Side-chain substitutions in a minibinder against enoyl-CoA hydratase

The site on enoyl-CoA hydratase posed a mixed chemical problem: aromatic rings and prolines, which are suited to burial, lay close to lysine and arginine side chains, which need water or polar partners. A 67-residue minibinder was varied against this surface, with each mutant made from and compared with the best design so far, called the baseline. All structures and binding effects are model predictions, and experiments might show otherwise.

Target sequence: MGSIIQGIDGAKALAGQDWGTSNWVEVTQEQVNTFADATGDHQWIHVDVEKAKSGPFGGPIAHGFLTLSLIPVLFHDVVQVEGISMAVNYGLNKVRFPAPVPVGSKLRAQIKNLTVEDVTGGVQVVNQVTIEREGGTKPVCVAEFISRYFA

Starting binder sequence: LERVTQNGVEFEYDPESAKLVALQPGVKVTGPWPYNEGDYQYFLFVYEAQDEDGEDFWGTITFKRKR

Computed backbone of the complex, before any changes:
Amino acid sequence: MGSIIQGIDGAKALAGQDWGTSNWVEVTQEQVNTFADATGDHQWIHVDVEKAKSGPFGGPIAHGFLTLSLIPVLFHDVVQVEGISMAVNYGLNKVRFPAPVPVGSKLRAQIKNLTVEDVTGGVQVVNQVTIEREGGTKPVCVAEFISRYFA
Amino acid sequence: LERVTQNGVEFEYDPESAKLVALQPGVKVTGPWPYNEGDYQYFLFVYEAQDEDGEDFWGTITFKRKR
Repeated sequence: MGSIIQGIDGAKALAGQDWGTSNWVEVTQEQVNTFADATGDHQWIHVDVEKAKSGPFGGPIAHGFLTLSLIPVLFHDVVQVEGISMAVNYGLNKVRFPAPVPVGSKLRAQIKNLTVEDVTGGVQVVNQVTIEREGGTKPVCVAEFISRYFA
Repeated sequence: LERVTQNGVEFEYDPESAKLVALQPGVKVTGPWPYNEGDYQYFLFVYEAQDEDGEDFWGTITFKRKR
């Protein structure tokens, strides 16, 4: 599933296009518990499996920010930019979580380029990242992911 | 009554009844799911809403009171 973009000019050549779709990855309870430990967010809907079964989602769910945090790995599975000196995860624009992520879900990202614009020494790329779950009808995360690539 | 805003959605919460109501149309609120932790009783709510572009999203709000 991975593609290689050659340099700044390669990124410009793909402006406005679909950049591809990642492989599926599973979100496990172990991942969720590790994320809870790392961030301090141990709310019962994420980590208390038995209580979550009787909760609003019928089982434990992943943190929305865990799903967002998967973007770099899912993005790298779709595309790698070569022939550059540096790549920067510069930031995000709008982020939304349209649906929850039940633990055990398989997720993948679809990447669509929105813009490629010049910046000093390189380009700024804004990609819409849509994360979906297998068997779901709504995305679980939609984000505008901002990368900068410098020659 | 308490006025609460989260993610651009306005709510009104009654701590006596543990009832949460959205102050705009198209927002679905479910709850409470009560639970105890330490010296407090908590009330979790889940809501579904739309953003300024009409995109669906969901969230949670939790209130507490001393038990």

The first mutant carried S17N, in a binder loop where serine made no lasting contact with the target. Its predicted association was on par with the baseline. Asparagine found no partner either, as might be expected of a polar exchange away from the interface.

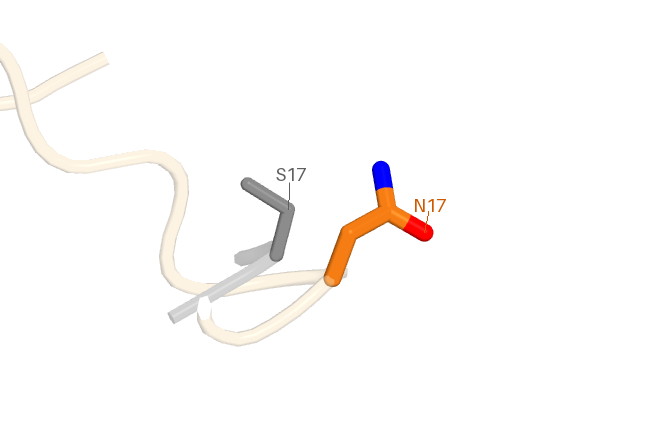
Close-up of S17N, with no target residue near enough to draw; in the close-ups the old side chain is gray, the new one orange and target residues blue. Only one of the repeated predictions is pictured each time, with dashes for its possible hydrogen bonds; the discussion ignores those that don't recur across predictions.

V46L lengthened a binder strand residue that rested against target P56 and F57. It left a weaker binder in the prediction. Leucine met the same residues, so the contacts did not explain the loss, and valine was retained.

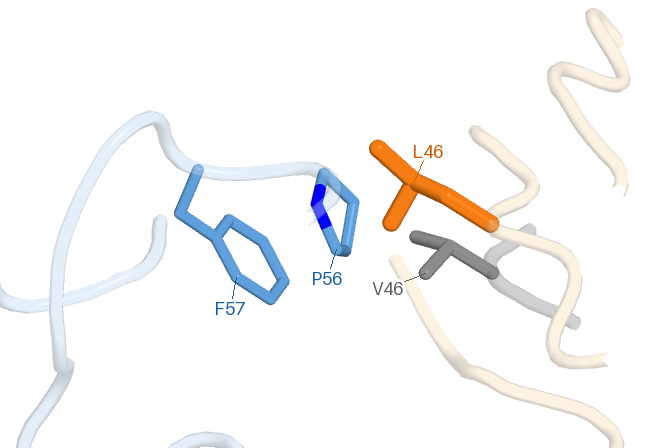
V46L beside target P56 and F57.

W58I replaced a tryptophan that lay against target F57, I61, A99 and P100 and formed a backbone-to-backbone hydrogen bond with target F97. The modelled hold on the target tightened. Isoleucine preserved that bond and the contacts with A99 and P100, although binder E52 lost its salt bridge to target R96. A smaller, β-branched residue may have suited this strand position better than the bulky indole. W58I entered the baseline.

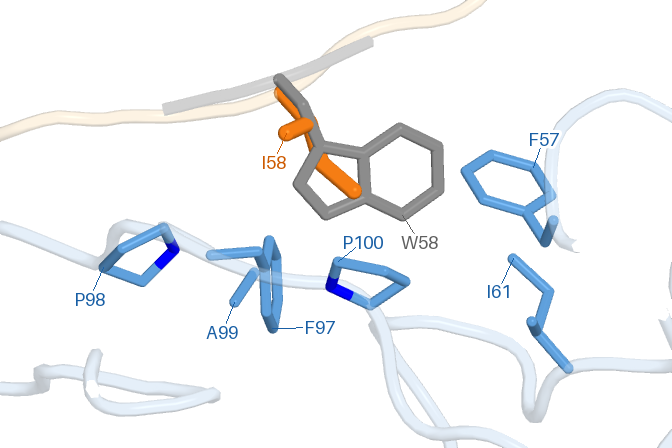
W58I with target F57, I61 and F97 through P100.

N36L put a hydrophobic side chain on a strand where asparagine had no persistent target partner. Predicted binding held. Leucine also stayed clear of the target, and although neighboring binder Y35 gained a hydrogen bond to target Q43, the substitution was not adopted.

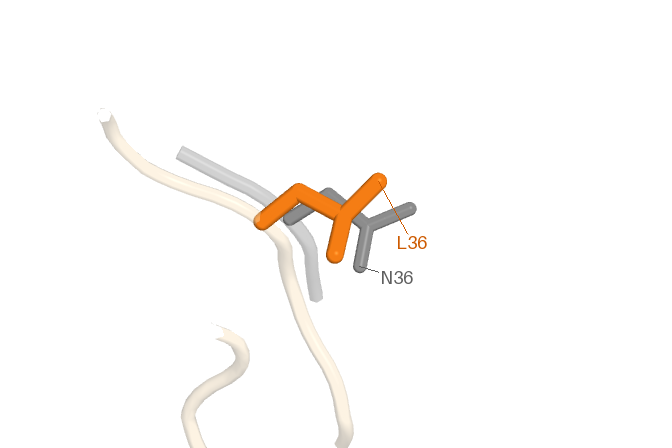
N36L, with no target residue close enough to draw.

W33N and L44D were introduced together. Binder W33 had covered target W44, G55 and P56, and binder L44 had touched target W44 and P56. The computed strength of binding shrank greatly, and the mutant could not be placed on the target with confidence. Polar and charged groups were probably poor replacements on this nonpolar patch, though their separate effects were unresolved.

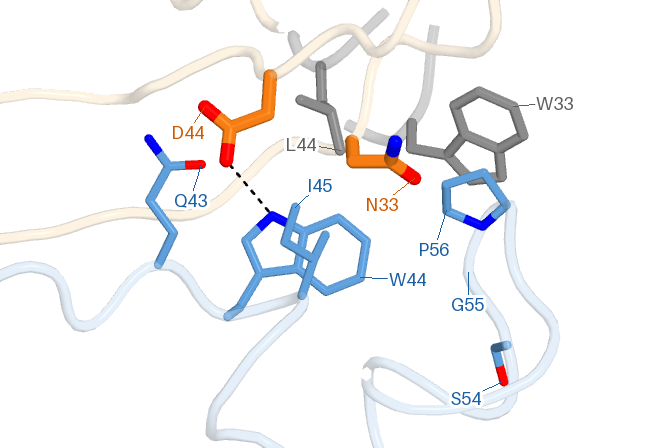
W33N and L44D near target Q43, W44, I45, S54, G55 and P56.

V46W placed a large aromatic residue where valine contacted target P56 and F57. The computed outcome was flat for binding. Tryptophan touched only target F57, while binder Y35 reached target K51 and binder W33 lost target W44. These shifts may have cancelled out, and size alone could not account for the earlier leucine result. Valine stayed.

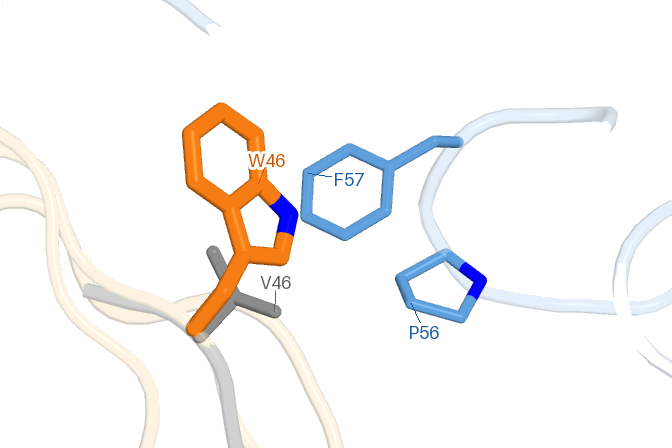
V46W beside target P56 and F57.

D53H altered a binder loop aspartate that formed a salt bridge with target K94. Association was predicted to be disfavored relative to the baseline. Histidine offered the lysine a hydrogen bond instead, and binder Y35 gained one to target Q43. A largely neutral ring probably could not replace the attraction of a carboxylate, and D53 was kept.

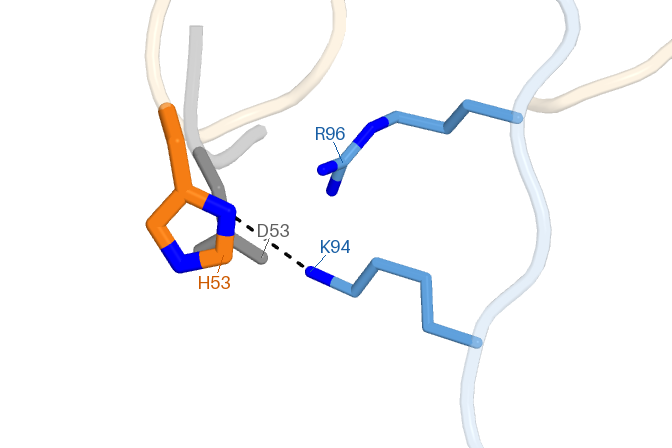
D53H near target K94 and R96.

T60I exchanged a strand threonine that only grazed target I45. This gave a stronger predicted binder. Isoleucine reached target F57; elsewhere, binder Y35 formed a hydrogen bond to target Q43 and binder L44 lost target P56. Isoleucine keeps the β-branching of threonine while adding nonpolar surface, which plausibly suited the aromatic ring. T60I joined the baseline.

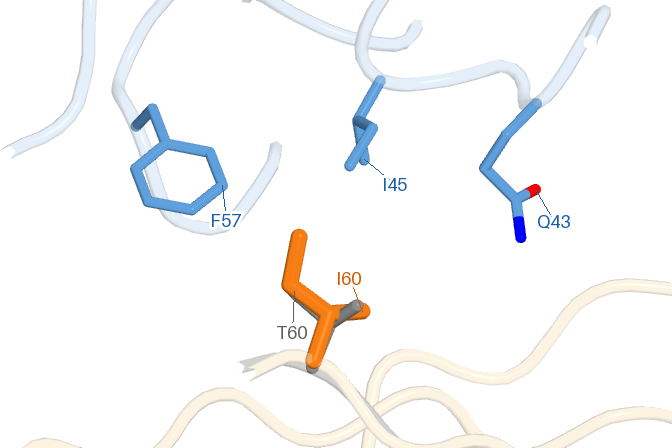
T60I with target Q43, I45 and F57.

Y35W and F57W enlarged two binder aromatics at once. Y35 had hydrogen-bonded to target Q43 and leaned on target W44, while binder F57 lay along target R96. The modelled hold loosened. W35 touched target Q43, W44 and K51 without the hydrogen bond, and W57 remained against R96. This mutant alone could not assign the loss to either substitution, and neither was kept.

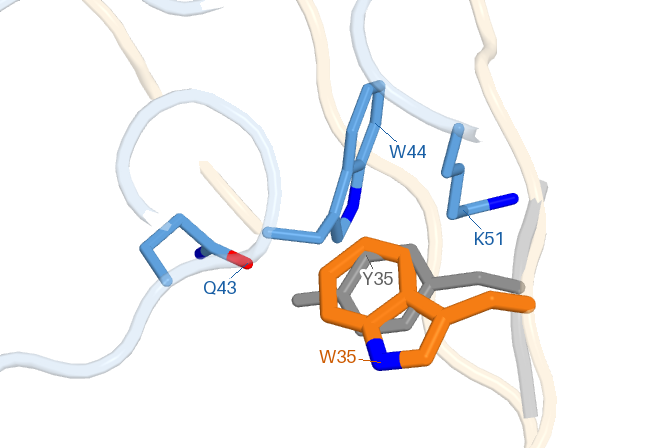
Y35W with target Q43, W44 and K51.

F57W was then made alone, again replacing the binder phenylalanine that lay along target R96. Predicted binding worsened sharply. Tryptophan still contacted the arginine, so the contacts gave no explanation, although the larger ring may have fitted poorly. F57W could thus account for the preceding loss, which Y35W appeared, if anything, to have softened.

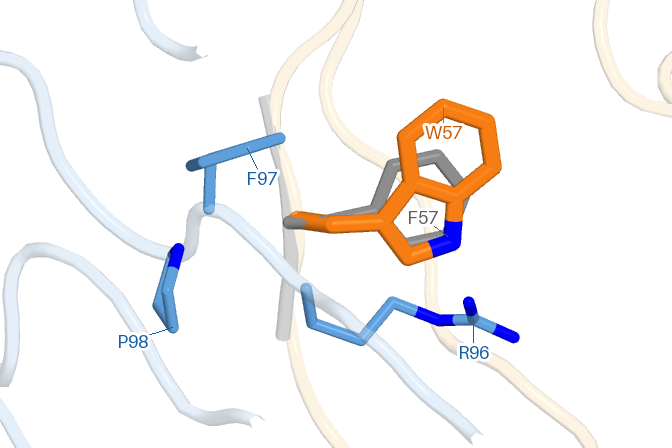
F57W beside target R96, F97 and P98.

F57I was combined with I58W, changing the binder ring against target R96 and the isoleucine that touched target P100 and shared a backbone hydrogen bond with F97. The expected strength of binding fell steeply. I57 only brushed target R96, F97 and P98. W58 regained its earlier contacts and hydrogen-bonded to the F97 backbone, but binder I60 lost target F57. Both substitutions may have contributed, since tryptophan had already fared less well at 58 and isoleucine lacks a flat face to lay against arginine.

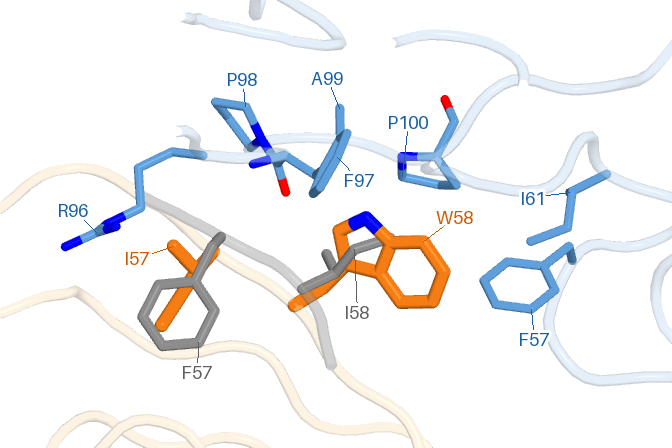
F57I and I58W with target F57, I61 and R96 through P100.

D51E added a methylene to a binder strand aspartate that formed salt bridges with target K94 and R96 and also rested against R96. The computed outcome was negative for binding. Glutamate kept the interactions with R96 but lost K94. Since the charge was the same, the shorter side chain probably positioned its carboxylate better between the basic groups, and it was retained.

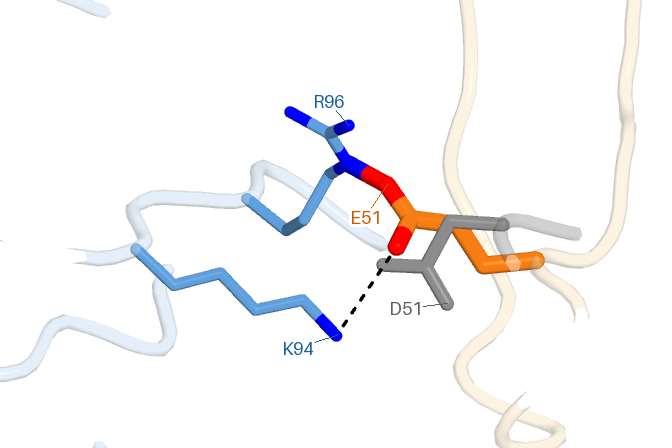
D51E with target K94 and R96.

Y35D and E55L were made together. Binder Y35 had engaged target Q43 and W44, and binder E55 had lain against target K94. Predicted association was favored over the baseline. D35 contacted target W44 and formed a salt bridge with target K51, while L55 settled against target R96, P98 and V142. Binder P34 also gained a backbone hydrogen bond to K51, and binder L44 reached target I45. Either the new ion pair or the nonpolar burial could have helped, and both substitutions entered the baseline.

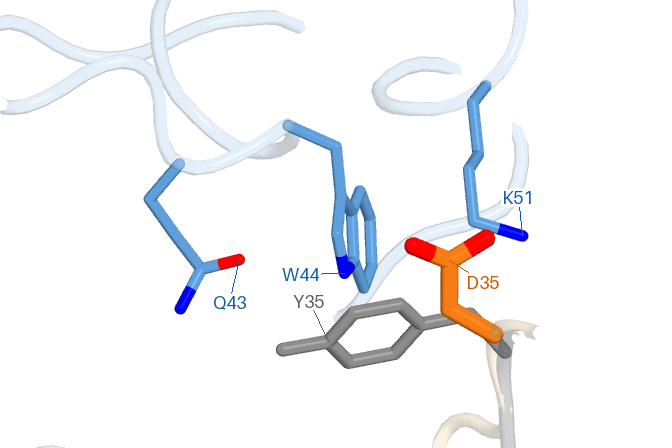
Y35D with target Q43, W44 and K51.

T30S and I58F paired a binder threonine that had no regular target contact with the isoleucine beside target F97 and P100. They left an about equally good binder in the model. S30 made no lasting contact, while F58 kept the backbone hydrogen bond and touched target F57, F97, A99 and P100. Position 58 therefore seemed to tolerate a phenyl ring, though the wider contact brought no evident gain. The baseline stood.

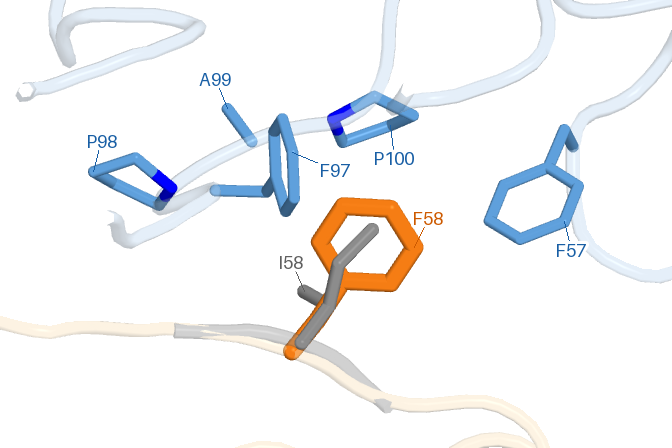
I58F with target F57 and F97 through P100.

D35Y was combined with G59D. Binder D35 had touched target W44 and paired with target K51, whereas G59 had no stable partner. The predicted hold was essentially unchanged. Y35 returned to target Q43 and W44, and D59 found no partner. The binder's P34 hydrogen bond was lost, as were the contacts of L44 with target I45 and of I60 with target F57. The K51 salt bridge thus appeared dispensable, hinting that E55L had supplied much of the earlier gain, although G59D clouded the comparison. Neither substitution was adopted.

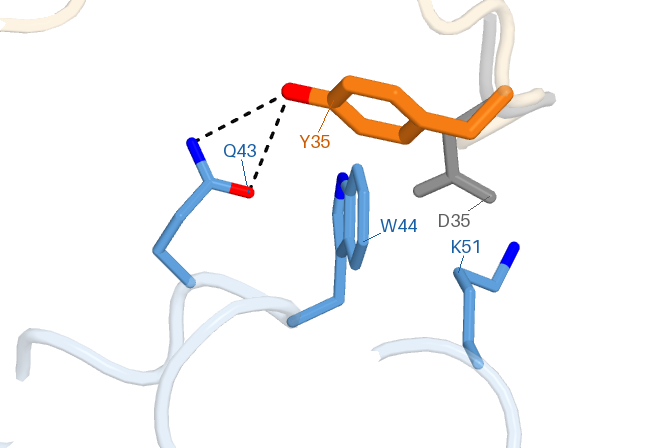
D35Y with target Q43, W44 and K51.

E52K reversed the charge of a binder loop residue that made only marginal contact with target R96. Modelled binding held. Lysine did not engage the target and could presumably point into solvent, away from the basic patch. Glutamate was kept.

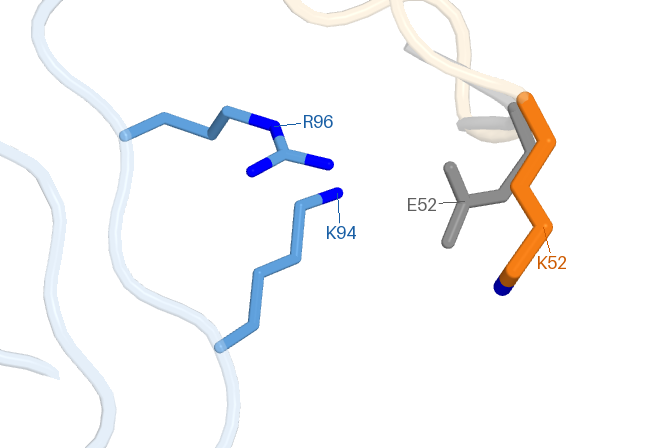
E52K near target K94 and R96.

W33L and D35W changed the binder tryptophan over target W44, G55 and P56 and the aspartate beside target W44 and K51. The computed strength of binding shrank. L33 lost G55, and W35 touched target Q43 and W44 but not K51. The P34 hydrogen bond also disappeared, binder L44 left target W44, and binder I60 left target F57. Reduced coverage by residue 33 was a plausible cause, but it was not isolated from D35W.

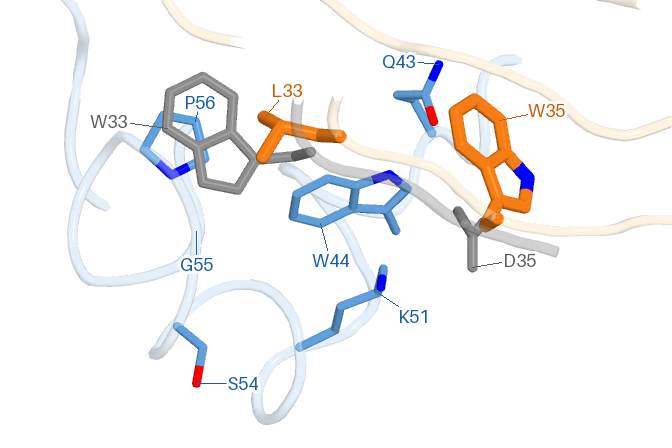
W33L and D35W with target Q43, W44, K51, S54, G55 and P56.

D51Y replaced the binder aspartate that bridged target K94 and R96. The computed outcome was negative for binding. Tyrosine lay against R96 and hydrogen-bonded to the target F97 backbone, while binder D53 switched from K94 to R96. Binder I58 gained target F57, but L44 lost target Q43 and L55 lost target V142. As with D51E, the loss of ion pairing to K94 offered a likely reason, and aspartate remained.

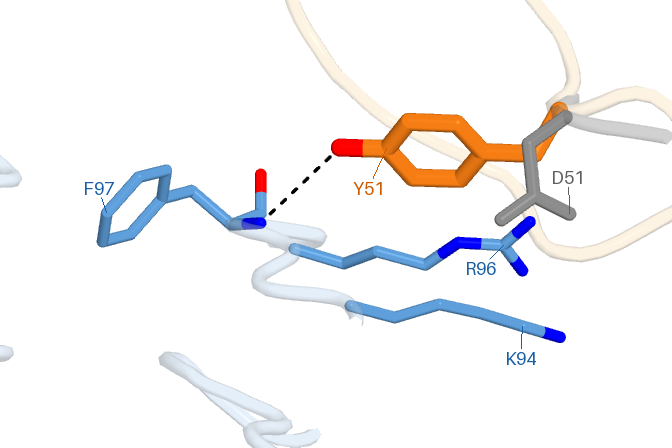
D51Y with target K94, R96 and F97.

T62S removed a methyl group from a binder strand residue that skimmed target Q43. Predicted association was on par with the baseline. Serine made the same marginal contact, suggesting that the methyl contributed little, and the substitution was not adopted.

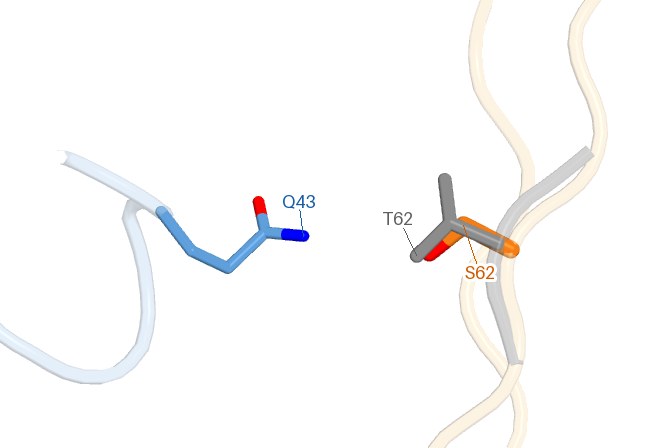
T62S near target Q43.

The best design overall carried Y35D, E55L, W58I and T60I. It was predicted to bind far better than the starting design, and its interface was modelled with confidence.

Final binder sequence: LERVTQNGVEFEYDPESAKLVALQPGVKVTGPWPDNEGDYQYFLFVYEAQDEDGLDFIGIITFKRKR

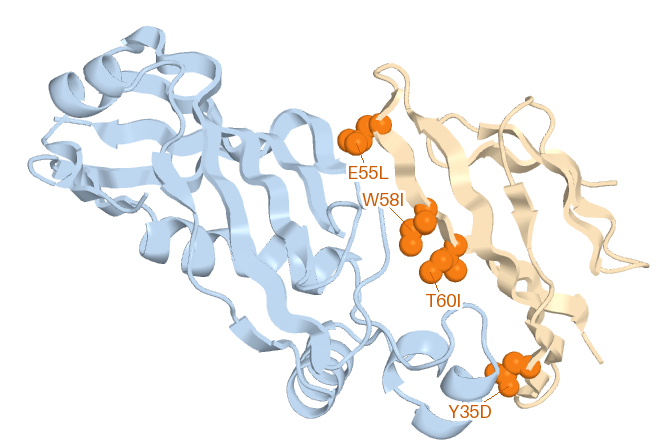
The final complex, with the target pale blue, the binder pale orange and side chains that differ from the start shown as orange spheres.

The predictions favored nonpolar coverage of the surface around target W44, P56 and F57, supplied by binder W33, L44, V46 and I60. Mutants that replaced W33 fared worse, most severely when positions 33 and 44 both became polar, although W33 was never changed alone. Leucine was disfavored at 46, whereas tryptophan was tolerated. At 35, aspartate and tyrosine both appeared acceptable.

Around target K94 and R96, the predictions favored aspartates at binder 51 and 53 and phenylalanine at 57, with leucine at 55 probably helping by reaching target P98 and V142. Binder D56 paired with target K138 but was not varied. Position 58 made a backbone hydrogen bond to target F97 and was best served by isoleucine or, apparently, phenylalanine. Positions 17, 30, 36, 52, 59 and 62 seemed indifferent to the changes tried. The modelled interface argued against lengthening D51, removing the charge at 51 or 53, placing isoleucine at 57 together with tryptophan at 58, and putting tryptophan at either of those positions, especially 57.